The target was a DUF3077 domain-containing protein from Pseudomonas.

Target sequence: MHAKHLAISGDRTGAIAQWELILRDEAALLENPGRHHKTLLIQAHTLHRLHLITRDDLSDLLEQADGALAYAVEALIDCHSGDQAG

Starting nanobody (VHH), numbered sequentially: DVQLVESGGGLVQPGGSLRLSCVASGFFFGVANMGWVRQAPGKGLEWVSDITLRGTPHYADSVKGRFAISRDNAKNTLYLQMNRLKPEDTAVYYCARHSLAAKRGDVGGFDIAGQGTQVTVSS

Predicted complex (target, then binder):
Amino acid sequence: MHAKHLAISGDRTGAIAQWELILRDEAALLENPGRHHKTLLIQAHTLHRLHLITRDDLSDLLEQADGALAYAVEALIDCHSGDQAG
Amino acid sequence: DVQLVESGGGLVQPGGSLRLSCVASGFFFGVANMGWVRQAPGKGLEWVSDITLRGTPHYADSVKGRFAISRDNAKNTLYLQMNRLKPEDTAVYYCARHSLAAKRGDVGGFDIAGQGTQVTVSS
């Protein structure tokens, strides 16, 4: 996933929108939260390295990725922890 | 389809309070940054508040200390508690999903907004 593919977006808004599509893939997130999180981090850093997003943008995307991971872990724990409530 | 349905607006005297609600459907609410924007008569959109997926709130200076944004991910619902309302708060209030491209305080990056709920503060 190099600059040529991301350059198809052409601007900051488009680059972030493409990243958000990955973030919003609930099925992928819940199937393997760790792998999905890693994908989100790699893609966000790539956008910053390519100067498609600012350092402040990168910080925001990383916070979103961490939040999605936390959400997925909580959802999966609730699924398993139903018999551990007590 | 993505829908945002606002409610809780109305007519209130200065100093009063209102609680706005926004029920979301058709998208993964739990990972969305959400916010409120408003449009006063004859004016453009103004960012009011947003809240991150983890519940961290931010406010425009004009409402800080009077408004409180919150979310309930289990109910797919966004809230805005508005206290000490002023005539200047009169506007249509819109619930909106923030694009991550939108900076805090920037209305230009909303990708979906609701139909709005009217808030009128009048003596």

All structures and outcomes described here were computed, and none was tested experimentally.

Binder mutation L100V appeared to hurt predicted binding. Neither this variant nor the starting design could be placed reliably on the target, so contacts offered no explanation. The starting design remained the baseline.

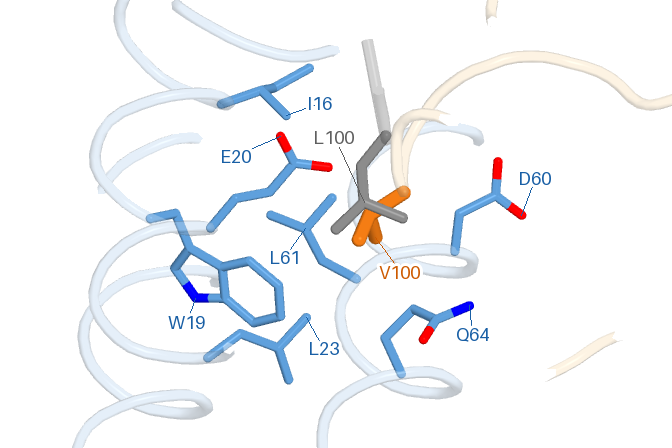
L100V near target W19, E20 and Q64, with the old side chain in gray, the new one in orange and target residues in blue. The close-ups each come from a single predicted structure, whose polar contacts are dashed; only those that persist from model to model count as bonds in the text.

Between L53D and the baseline, predicted binding favored the baseline. Exchanging leucine for a negatively charged side chain left the binding mode uncertain, and the mutation was dropped.

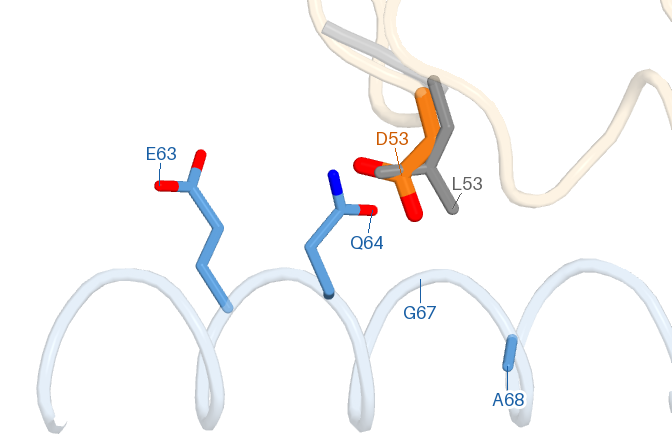
L53D near target E63, Q64, G67 and A68.

With F28I+V31I, predicted binding improved, and the variant became the baseline. A well-defined pose emerged in which binder I28 lay against target E26 and Y71. Binder I31 packed against target L23, G67 and A68, and its backbone hydrogen-bonded to Q64. This variant alone could not apportion the gain between the two mutations.

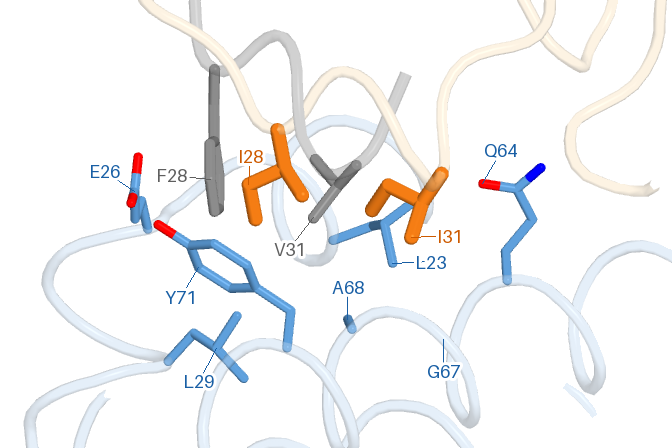
F28I+V31I with target L23, E26, Q64, G67, A68 and Y71.

Under H58N, modelled affinity held about steady. Neither histidine nor asparagine made a persistent contact with the target, and the baseline was retained.

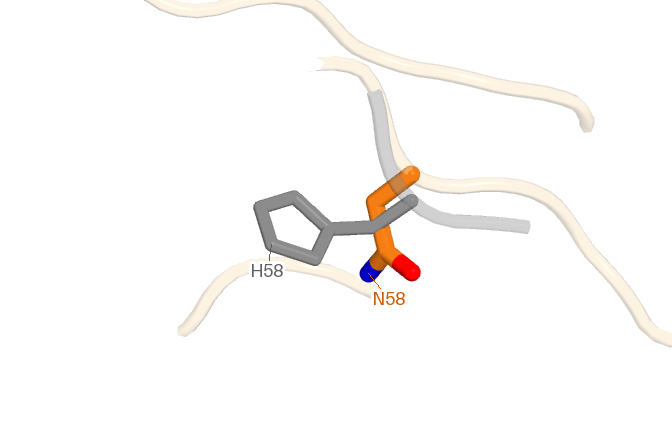
H58N, with no target residue close enough to be drawn.

When T52R was tried, predicted binding rose. Threonine had made no lasting contact, whereas arginine just reached target D60, suggesting attraction to this acidic part of the helix. The mutation was kept, although binder L53 lost its packing against target Q64 and binder S99 its hydrogen bond to target E20.

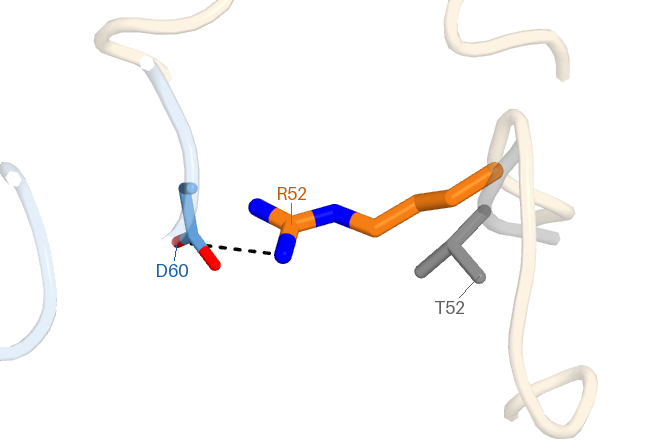
T52R beside target D60.

N33S+S99H left the nanobody a weaker predicted binder and was discarded. Serine lost the marginal contact of N33 with target Q64, and histidine grazed only target E20, where S99 had also grazed R24. Binder L53 and G55 gained contacts, but these may have been outweighed by losses: binder I31 released target L23 and Q64, and the salt bridge from binder D111 to target R24 broke.

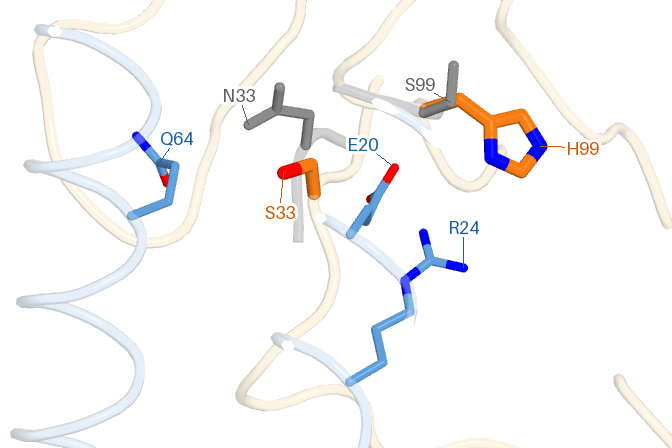
N33S+S99H with target E20, R24 and Q64.

I28Y+S99K seemed to hurt modelled binding and was not kept. Tyrosine added target L29 to the E26 and Y71 contacts, while lysine lost serine's light contacts with target E20 and R24. The pose shifted, with binder I31 trading target Q64 and G67 for R24 and Y71, and binder D111 losing its salt bridge. Either larger side chain could have been responsible.

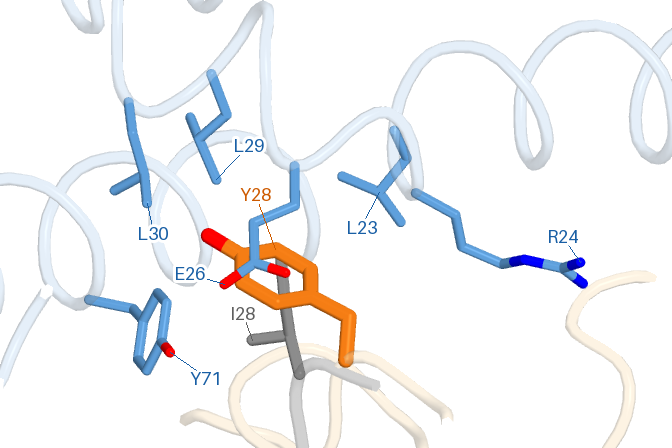
I28Y near target E26, L29 and Y71.

For A32N versus the baseline, predicted binding strongly favored the baseline. Unlike alanine, which had no regular partner, asparagine hydrogen-bonded to target R24, and binder N33, R52 and L53 also gained contacts. These additions did not explain the large loss, and A32 was retained.

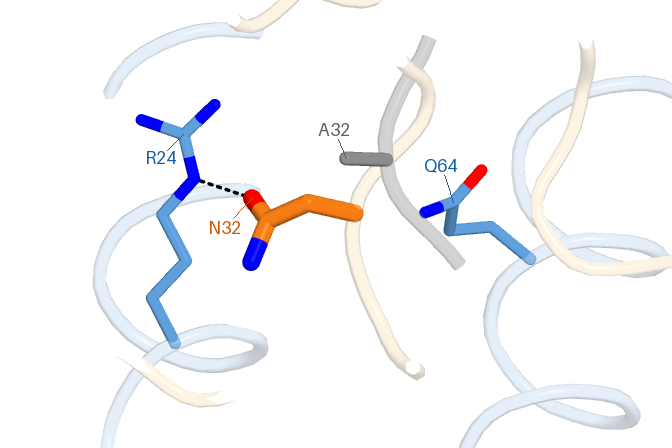
A32N with target R24 and Q64.

With R54S+K103S, predicted binding weakened, and the baseline stood. R54 had rested against target E63, which serine scarcely reached, while position 103 had no stable contact in either form. Removing two positive charges may have reduced attraction to the acidic target, even though binder R52 gained a salt bridge to E63.

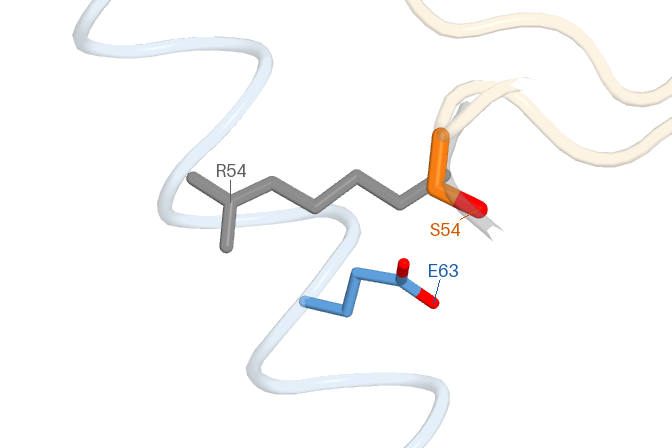
R54S beside target E63.

Under I31V, computed affinity went down sharply. Valine still touched target G67 and A68 but lost the packing against L23 and the backbone hydrogen bond to Q64. This single reversion showed the importance of I31, whose one extra carbon probably let it span the nonpolar patch. Isoleucine stayed.

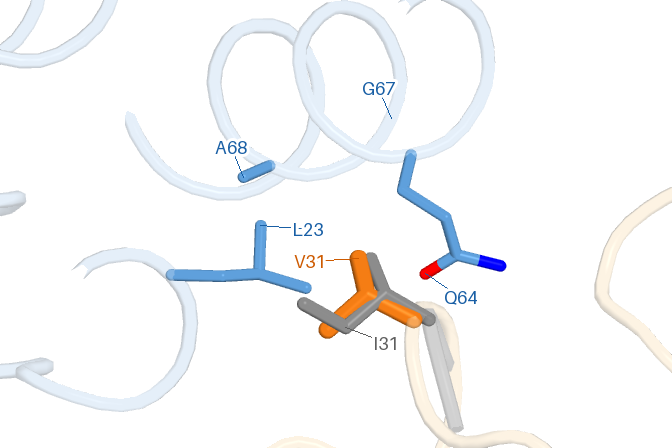
I31V with target L23, Q64, G67 and A68.

When A102G+G105F was tried, modelled binding rose, and both mutations entered the baseline. Neither position consistently touched the target before or after, so contacts did not account for the gain. An effect on the shape of the long third binding loop was one possibility.

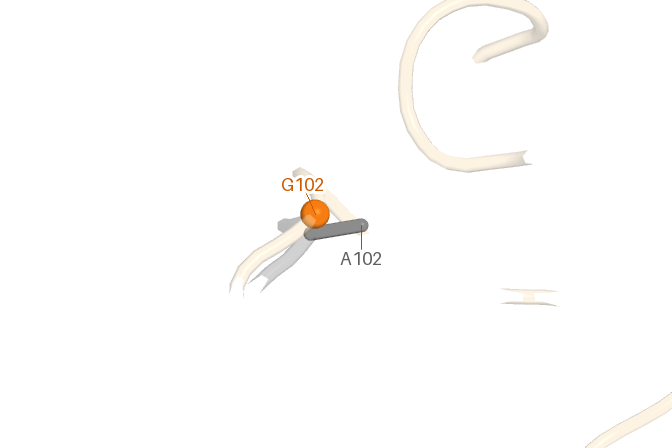
A102G, with no target residue within drawing range.

I31S+A101W left the nanobody a far weaker predicted binder, with no reliable pose, and was rejected. Serine removed the nonpolar side chain that had met target L23, G67 and A68, while tryptophan added bulk where alanine had fitted against target T13 and I16. Either change could have disrupted the interface.

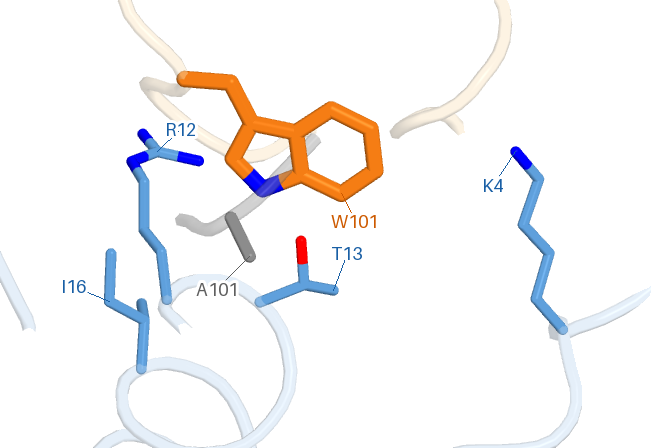
A101W laid onto the baseline pose, near target R12, T13 and I16.

H98F seemed not to matter for predicted binding and was not adopted. Both rings only brushed target E20 and R24, and a regained hydrogen bond from binder S99 to E20 brought no evident advantage.

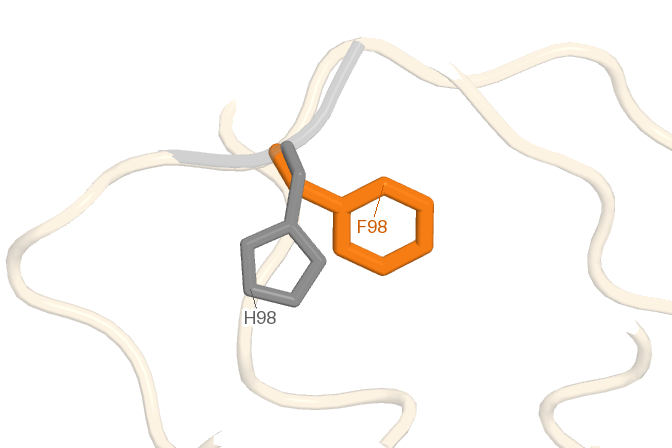
H98F, with no target residue near enough to be shown.

Comparing I28T with the baseline, the predicted advantage went to the baseline, which was kept. Threonine preserved the packing against target E26 and Y71 and added a hydrogen bond to E26. However, binder I31 exchanged target Q64 and G67 for Y71, and binder L53 moved from target E63 to G67, suggesting a less favorable seating.

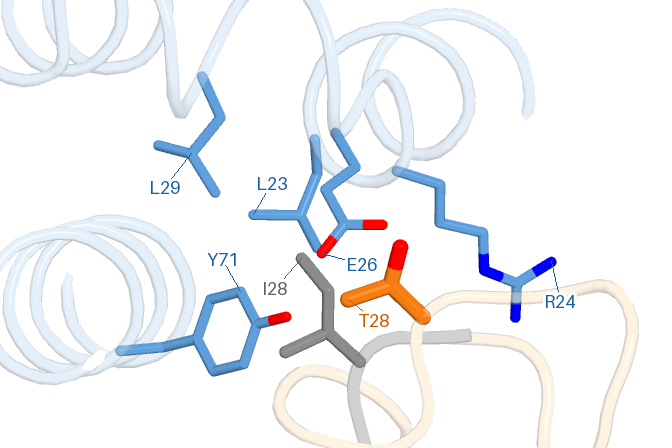
I28T near target L23, E26 and Y71.

With I28F+R52T, which restored two starting residues, predicted binding weakened greatly. Phenylalanine reached target L29 as well as E26 and Y71, but threonine lost the salt bridge that R52 by then formed with target D60. Binder I31 also left target G67, and binder L53 and R54 left target E63. The two mutations' effects could not be separated, and neither was kept.

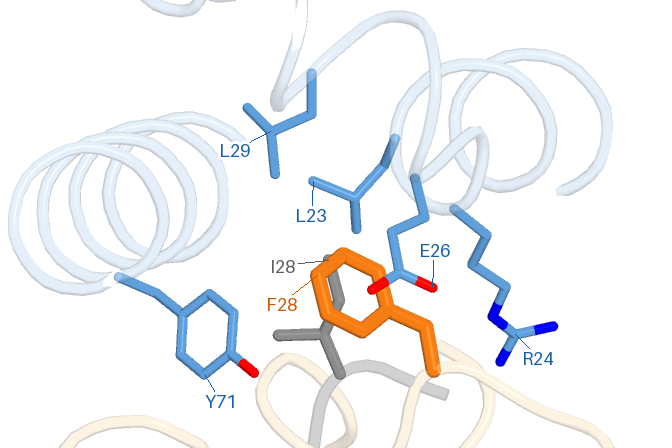
I28F near target E26, L29 and Y71.

Under L100N, predicted affinity went up, and the variant became the baseline. Leucine had packed against target W19, E20 and Q64, with a backbone hydrogen bond to E20. Asparagine kept that bond, added another from its backbone to target R12, and lay against L61. Its side chain hydrogen-bonded to E20 and Q64, so an amide probably suited these polar neighbors better than a hydrocarbon. Binder R52 also gained a salt bridge to target E63, and binder S99 a hydrogen bond to E20.

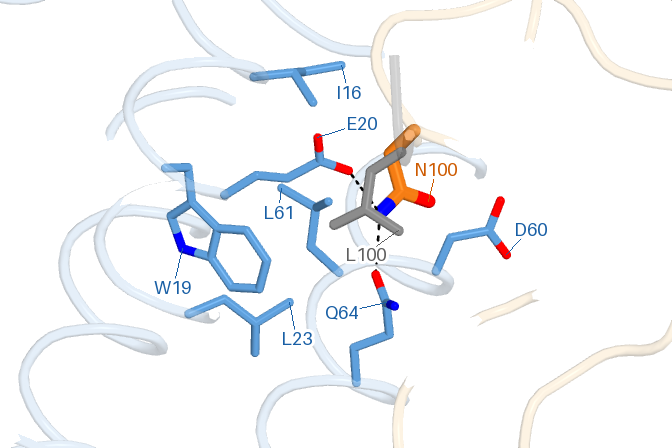
L100N among target W19, E20, L61 and Q64.

When A101L was tried, modelled binding dropped steeply, and alanine was retained. Leucine extended the packing from target T13 and I16 to A17, but binder positions 100 and 101 both lost their backbone hydrogen bonds to target R12. Binder R52 also lost its bridge to target E63. The larger side chain may have pushed the loop away from R12.

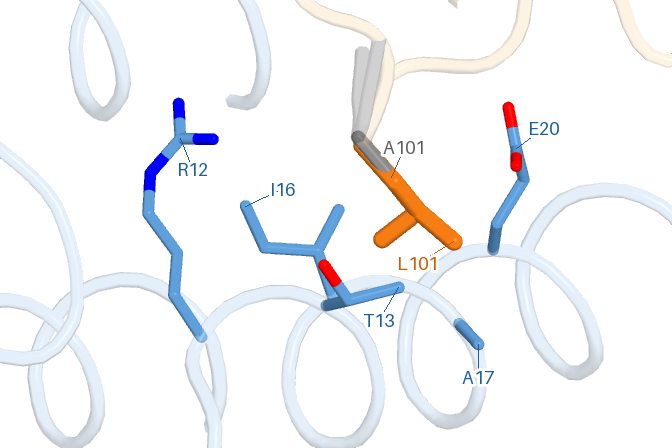
A101L with target R12, T13, I16 and A17.

The best design carried F28I+V31I+T52R+L100N+A102G+G105F. It had a confidently modelled interface and was predicted to bind far better than the starting nanobody.

Final sequence: DVQLVESGGGLVQPGGSLRLSCVASGFIFGIANMGWVRQAPGKGLEWVSDIRLRGTPHYADSVKGRFAISRDNAKNTLYLQMNRLKPEDTAVYYCARHSNAGKRFDVGGFDIAGQGTQVTVSS

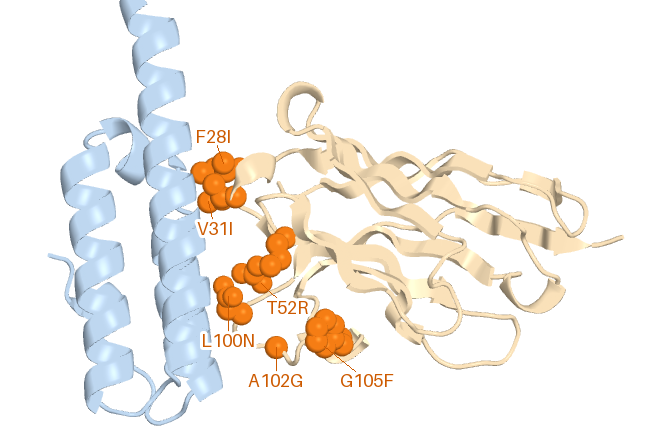
The final complex, with the target in pale blue, the binder in pale orange and the mutated side chains as orange spheres.

Overall, the predictions favored three groups of binder contacts. The first was isoleucine at both 28 and 31, with I28 against target E26 and Y71, and I31 across target L23, G67 and A68. Valine at 31 was much poorer, and every variant that replaced I28 fared worse, although the aromatic replacements came with other mutations.

The second was positive charge facing target D60 and E63, supplied by binder R52 and probably R54, with L53 packed against target E63 and Q64. The third was a polar asparagine at 100, bonded to target E20 and Q64, beside a small alanine at 101, with both backbones bonded to target R12. Nearby, binder S99 bonded to target E20 and binder D111 paired with target R24. G102 and F105 were favored as a pair despite having no persistent target contact.

The predictions argued against bulk at binder position 101, asparagine at 32, and the double mutants with larger residues at 99. Extra contacts alone were a poor guide, since several variants gained them and still fared worse, often while disturbing binder I31 or the backbone bonds to target R12.